# Substitutions in a nanobody against a DUF3224 protein

The surface this nanobody covers is mostly β-strand, with hydrophobic patches among polar side chains and loops at the edges. It belongs to a DUF3224 domain-containing protein from Gammaproteobacteria.

Target, possibly one domain of the protein: MKASGTFDINLDPQNDAFAPVGRIIIDKTYLGDLSGSGIGQMISKRTPDGHAAYAAIEEFNGELNGKSGGFTLLHQGLMSADSQQLHIQIIEGSGHGDLVGISGTLDIIQSEQSHSYQLHFELSED

Starting binder: QVQLQQSGGGLVQAGGSLRLSCAASGRSFSLDDVGWFRQAPGKEREFVGGIFRLIQVTTYADSVRGRFTISRDDAKATVYLQMNSLKPEDTAVYYCATSPDLGSFRYTEDYIIWGQGTQVTVSS

The predicted pose of the binder on its target:
């Protein structure tokens, strides 16, 4: 199944005195087939030669196609001069409310003034 | 070594538009994460917006959201700041910079490489 829409995002960098790795609070507002909030934390590292990685845990709460509940997303991003890989997946077992048994992946499509998403998901069989 | 060469800018009337360019000499991946800042006379540099390829996000300060657009052209190793609906309070020297090592993008002291600055003057 597919769900789509847009999101607005605010990024709030944190000042962690001992960490060499930057930590950022993610605050998303989802619009469209997902409607609600995504609150998460991200850590990232960039090397001098242009390699980079990030990881994030994001909690969605709201509605999916009118079903009320939530789930947790795991973000994994890797980048080099020649490649970029971004994988965002629902952590199996994280669904709650009407979304118990949800699994899937989320794609982000960036444009100049907006961020679009496509969630590819399944609900556990009855 | 990477250097950032800025171009564009100048004098424009309120409501007008300008496009600033930030071109990298050397490796194009130096523009993977680029922040734009501005500094009005007597003020500190403030974050305007940034484009961050790693996390696939473009973000803007509230004062410019909806009016300014950041884009990149990998073939030209260039990042652009398109400024529309300009206001007199947008008058400043605009700077581009590469993103900080520690993933912080709003703080000027963490950016390593800066462009030379471009004056933008918006007359009423």
């Amino acid at each position: 199944m597919k769900a789509s829409g847009t999101f607005d995002i605010n990024l709030d960098p944190q000042n962690d005195a001992f960490a060499p790795v930057g930590r950022i609070i993610i605050d998303k507002t989802y619009l469209g087939d997902l409607s609600g909030s995504g609150i998460g934390q991200m850590i990232s590292k960039r090397t001098p030669d242009g390699h980079a990685a990030y990881a994030a845990i994001e909690e969605f709460n709201g509605e999916l196609n009118g079903k009320s509940g939530g789930f947790t997303l795991l973000h994994q991003g890797l980048m080099s001069a020649d490649s970029q890989q971004l994988h965002i997946q629902i952590i199996e077992g994280s669904g709650h409310g009407d979304l118990v048994g949800i699994s899937g992946t989320l794609d982000i499509i960036q444009s100049e003034q907006s961020h679009s998403y496509q969630l590819h998901f399944e609900l556990s069989e009855d | 070594q990477v250097q950032l060469q800025q171009s564009g800018g100048g004098l424009v009337q309120a409501g007008g538009s300008l496009r600033l360019s930030c071109a990298a000499s050397g490796r194009s991946f130096s523009l993977d994460d680029v922040g734009w800042f501005r500094q009005a006379p007597g003020k500190e540099r403030e974050f305007v917006g940034g484009i961050f390829r790693l996390i696939q996000v473009t973000t803007y300060a509230d004062s410019v959201r909806g009016r300014f657009t950041i884009s990149r052209d990998d073939a030209k190793a260039t990042v652009y700041l398109q400024m529309n609906s300009l206001k007199p309070e947008d008058t400043a020297v605009y700077y581009c910079a590469t993103s900080p090592d520690l993933g912080s993008f709003r703080y000027t002291e963490d950016y390593i490489i800066w462009g030379q600055g471009t004056q933008v003057t918006v007359s009423s």

All structures and outcomes come from comparing computed models, not from measurement. Numbering is sequential along each chain, rather than by an antibody scheme. Each variant is made from and compared with the template, the best design so far.

## I55G+Q56R

Problem: Is predicted binding gained or reduced with I55G+Q56R?

Solution: Reduced, so the template stays. In the template's CDR2, Ile55 rests against target Met42 and Tyr54, and Gln56 against target Leu86. The variant cannot be placed reliably. Glycine may leave a hydrophobic gap, though the substitutions are not tested separately.

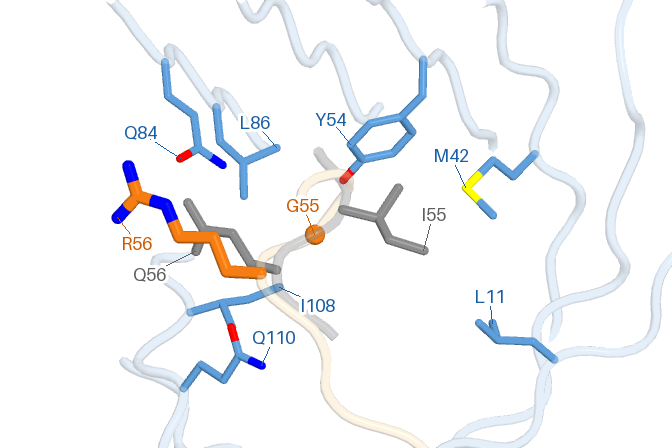
I55G+Q56R on the template's pose near target Met42, Tyr54 and Leu86, with old side chains gray, new ones orange and target residues blue. These views use one predicted model apiece and draw its polar contacts as dashes; the text follows the consensus of the predictions, so the two can differ.

## S30R+Q56R+T108V

Problem: Is modelled binding worse or better with S30R+Q56R+T108V?

Solution: Better, and this becomes the template. In CDR1, Ser30 has no steady contact, whereas Arg30 hydrogen-bonds to the target backbone at Ser80 and Ala81. Arg56 still meets target Leu86, adds Gln84 and Ile108, and bonds to Ile108's backbone. Binder position 108 makes no steady contact either way. Arginine's reach plausibly helps, and its acceptance at 56 casts suspicion on the earlier glycine.

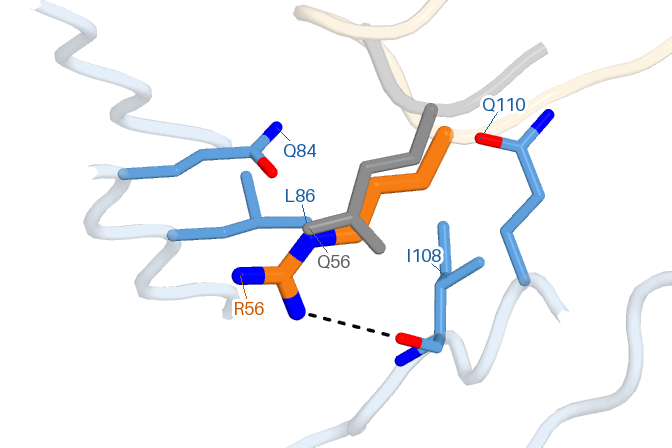
Q56R with target Gln84, Leu86 and Ile108.

## D32L+D33Y+T58R

Problem: Do the predictions make D32L+D33Y+T58R worth synthesizing for tighter binding?

Solution: No, it probably binds far worse, and the template stays. Binder Asp32 and Asp33 normally form salt bridges with target Arg46, while Thr58's backbone bonds to target His115. No dependable pose emerges. Removing the negative charges beside Arg46 is a likely cause, though Arg58 may contribute.

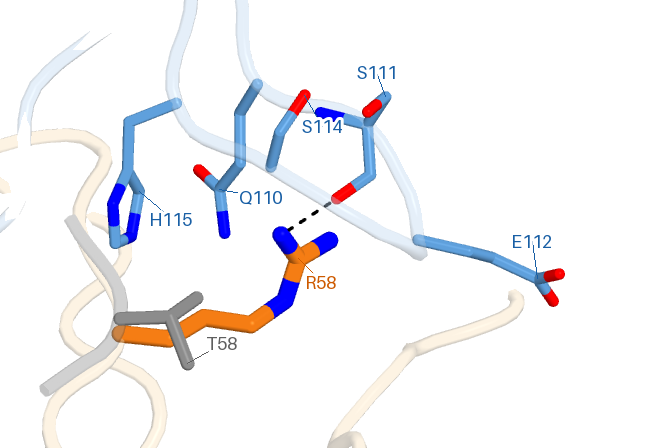
T58R with target Gln110, Glu112 and His115.

## R53P+F105L

Problem: In deciding what to keep, should we expect R53P+F105L to bind worse than the template?

Solution: Yes, it is predicted worse and is dropped. Binder Arg53 lies against target Met79 and bonds through its backbone to Gln84; proline only grazes them. In CDR3, Phe105 covers target Leu11, Ile24 and Met42, but leucine misses Met42. Both smaller residues seem to leave surface uncovered.

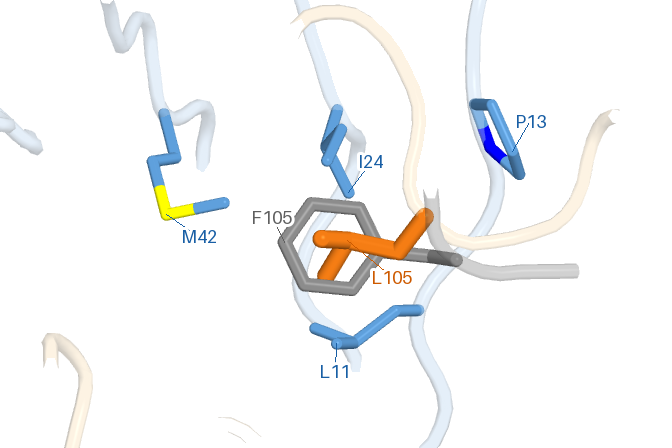
F105L with target Leu11, Ile24 and Met42.

## R56M+L102W

Problem: Does R56M+L102W gain or lose predicted binding?

Solution: It loses, leaving the template unchanged. Binder Arg56 normally bonds to the backbone of target Ile108, and Leu102 lies along target Ser44, Lys45 and Arg46. The variant's placement is uncertain. Methionine lacks arginine's hydrogen-bond donors, and tryptophan may be too bulky for that polar stretch.

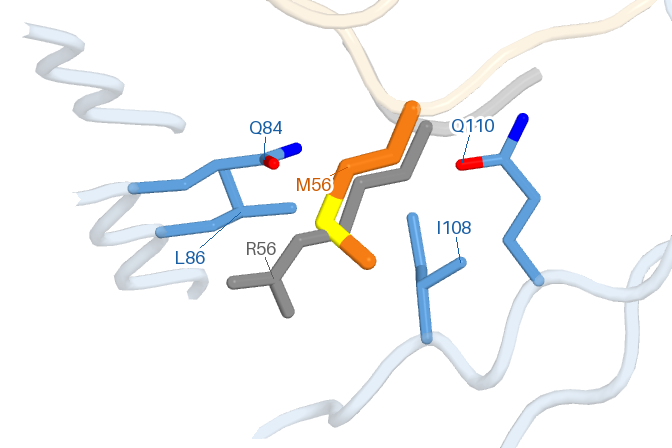
R56M with target Gln84, Leu86 and Ile108.

## L102S+R106V

Problem: Is binding expected to be worse or better with L102S+R106V?

Solution: Far better in the model, making this the template. Where binder Leu102 only touches, serine hydrogen-bonds to target Ser44 and the backbone of Lys45 and Arg46. Binder Val106 keeps arginine's contact with target Pro13 and adds Leu11. Each substitution appears to match its surroundings, polar and hydrophobic respectively, so the credit cannot be divided.

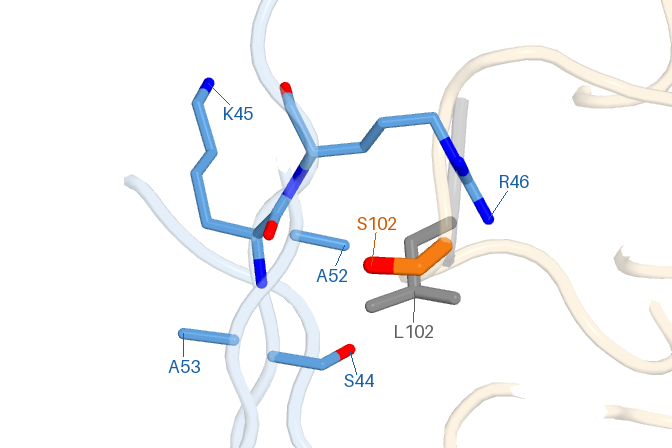
L102S with target Ser44, Lys45 and Arg46.

## F52R+T58L+V106Y

Problem: For tighter predicted binding, is F52R+T58L+V106Y worth making?

Solution: No, it probably binds worse, so the template stands. Binder Phe52 touches target Leu11 and bonds through its backbone to Gln110; arginine merely brushes Gln110. Binder Leu58 and Tyr106 touch more of the target than their predecessors, but CDR2 loses hydrogen bonds to target Gln84 and Ile9. The extra packing apparently cannot compensate.

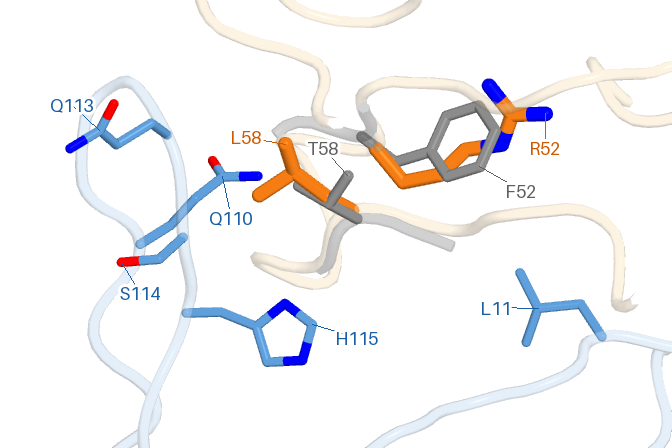
T58L and F52R with target Leu11, Gln110 and His115.

## R53H+L54V+F105I

Problem: Should we expect R53H+L54V+F105I to bind worse than the template?

Solution: Yes, far worse by prediction, and it is discarded. In the template, Arg53 and Leu54 cover target Met79, Leu54 also reaches target Ala52, Ala53 and Tyr54, and Phe105 fills the patch around target Ile24. The variant finds no convincing pose, perhaps because shorter side chains loosen both CDR2 and CDR3.

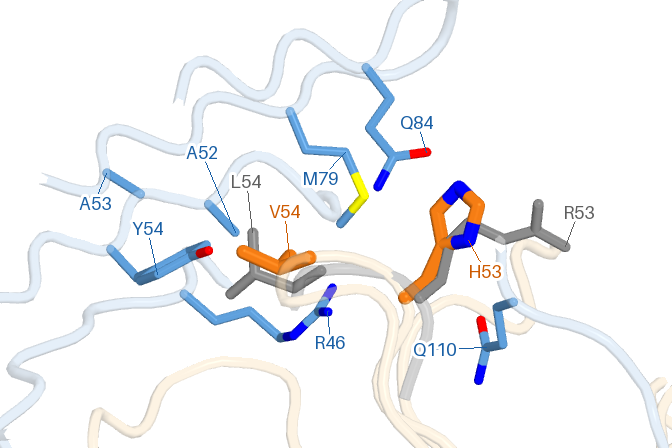
L54V and R53H with target Ala52, Tyr54 and Met79.

## L54I+T59S

Problem: Is computed binding gained or reduced with L54I+T59S?

Solution: Reduced, so neither is kept. Binder Ser59 preserves threonine's contacts with target Ile9 and Leu11. Ile54 packs as leucine does but loses the backbone bond to target Gln84, and binder Ser102 loses its hydrogen bonds too. These conservative substitutions may shift the fit.

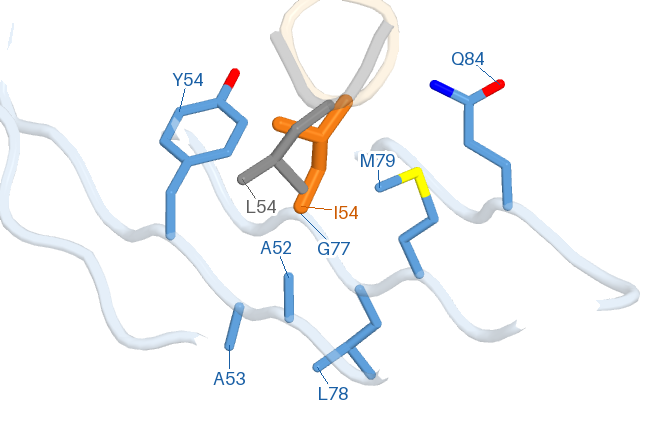
L54I with target Tyr54, Met79 and Gln84.

## L54I+F105M+Y107F

Problem: Does L54I+F105M+Y107F make predicted binding worse or better?

Solution: Far worse, and the template stays. Binder Ile54 retains the Gln84 bond here, so isoleucine need not break it. Phe107 touches target Pro13 just as tyrosine does. Binder Met105, however, leaves target Leu11, Ile24 and Met42 for Ser44, making the missing ring the leading suspect.

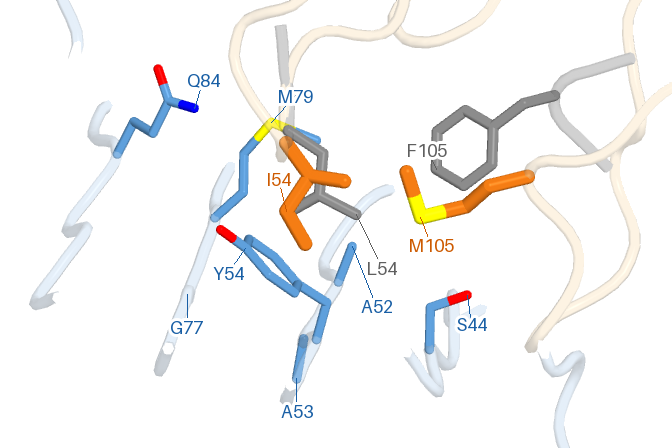
L54I and F105M with target Ser44, Tyr54 and Met79.

## R30M+S102K

Problem: Is R30M+S102K worth synthesizing, going by predicted affinity?

Solution: No, it probably binds worse and is set aside. Binder Met30 loses arginine's hold on target Ser80 and Ala81. Lys102 gives up serine's hydrogen bonds and only skims target Arg46. Lysine's positive charge may be unwelcome near target Lys45 and Arg46.

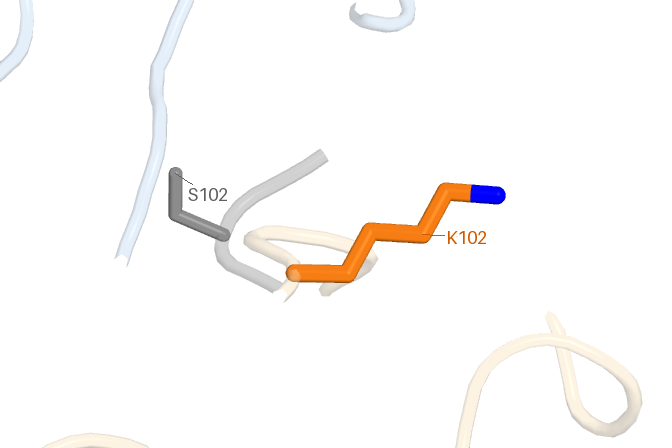
S102K with the old binder laid onto the new pose and no target residue close enough to draw.

## F52R+I55L

Problem: Before choosing, should we expect weaker binding from F52R+I55L?

Solution: Yes, much weaker in the model, so the template remains. Binder Phe52 normally meets target Leu11, and Ile55 meets target Met42 and Tyr54. The variant has no trustworthy pose. Charge at 52 may again suit this hydrophobic spot poorly, and leucine's different branching could add to the cost.

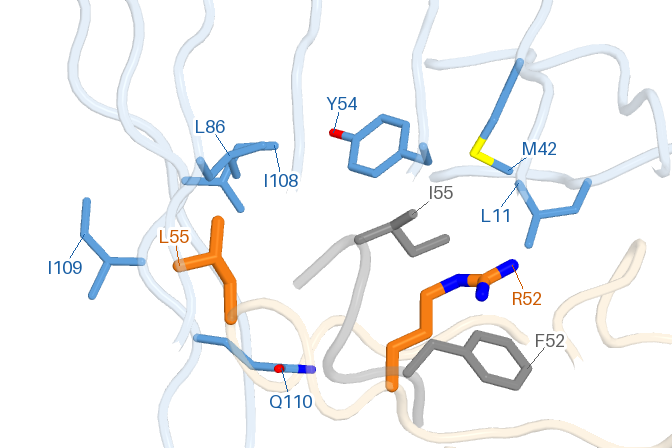
I55L and F52R on the template's pose near target Leu11, Met42 and Tyr54.

## F52I+L54Y+R56H

Problem: Is predicted binding gained or lost with F52I+L54Y+R56H?

Solution: Lost, by a wide margin, and the template stays. The template's Phe52, Leu54 and Arg56 grip target Leu11, Met79 and Ile108, respectively. With placement unresolved, the cause is uncertain: isoleucine lacks the ring, tyrosine may crowd its site, and histidine has less reach than arginine.

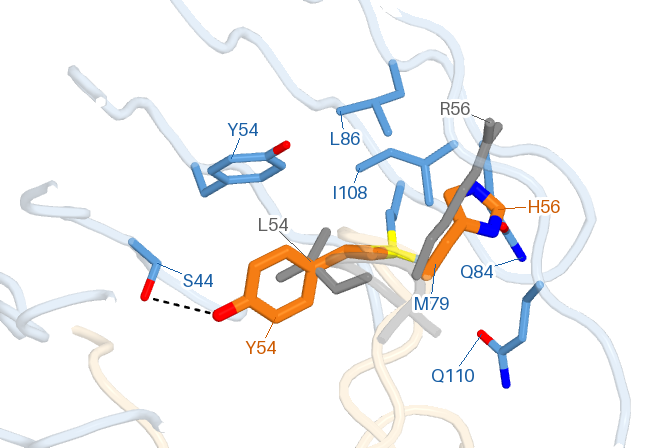
L54Y and R56H with target Met79, Gln84 and Ile108.

## G103N+Y107Q

Problem: Is modelled binding worse or better with G103N+Y107Q?

Solution: Better, giving a new template. Binder Gly103 hardly meets the target, whereas asparagine hydrogen-bonds to target Ser44, Arg46 and the Lys45 backbone, taking over as Ser102's bonds disappear. Binder Gln107 keeps tyrosine's contact with target Pro13. The amide may suit this strand better, though its effect is not isolated.

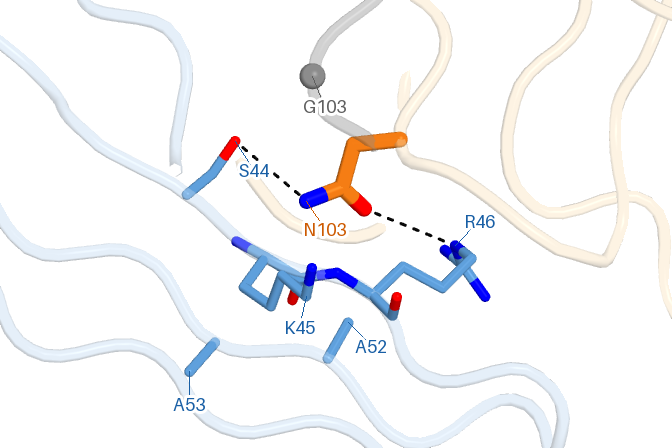
G103N with target Ser44, Lys45 and Arg46, the old binder laid onto the new pose.

## F105I+V106Y

Problem: Do the predictions justify making F105I+V106Y for tighter binding?

Solution: No, it probably binds far worse and is not kept. Binder Ile105 only grazes target Leu11 and Ile24 and loses phenylalanine's contact with Met42. Tyr106 touches target Leu11 and Pro13, as valine does. A ring at 106 apparently cannot replace the one at 105.

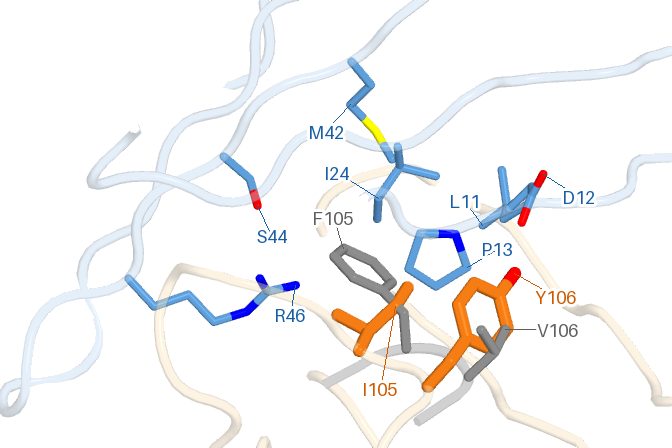
V106Y and F105I with target Leu11, Pro13, Ile24 and Met42.

## What this target wants

The best design carries S30R+Q56R+L102S+G103N+R106V+Y107Q+T108V. It has a confidently modelled interface and is predicted to bind far better than the starting nanobody.

Final binder: QVQLQQSGGGLVQAGGSLRLSCAASGRSFRLDDVGWFRQAPGKEREFVGGIFRLIRVTTYADSVRGRFTISRDDAKATVYLQMNSLKPEDTAVYYCATSPDSNSFVQVEDYIIWGQGTQVTVSS

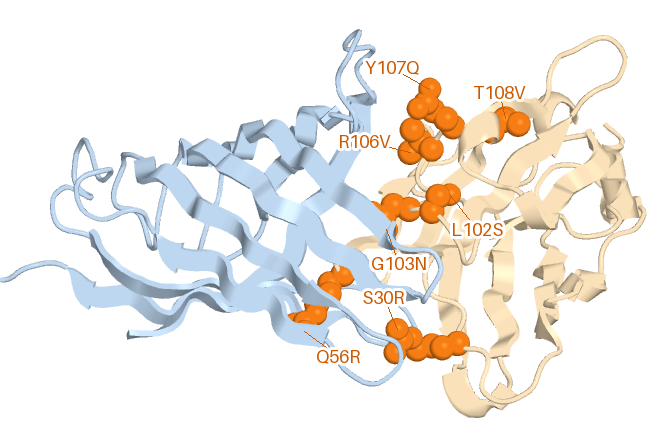
The final complex, target pale blue and binder pale orange, with side chains that differ from the start as orange spheres.

Because substitutions come in groups, preferences at single positions are inferences. The predictions favor a hydrophobic core: binder Phe52 on target Leu11, Leu54 and Ile55 around target Tyr54, Val106 by target Leu11 and Pro13, and Phe105 across target Leu11, Ile24 and Met42.

Around that core, they favor long hydrogen-bond donors, with binder Arg30 and Arg56 reaching the target backbone, and Arg53 lying on target Met79. Near target Arg46, they favor acidic residues at binder positions 32 and 33 and small, neutral, polar ones at 102 and 103. They argue against removing those acids, placing bulk or positive charge at 102, reshaping CDR2's hydrophobic residues, or giving up the ring at 105.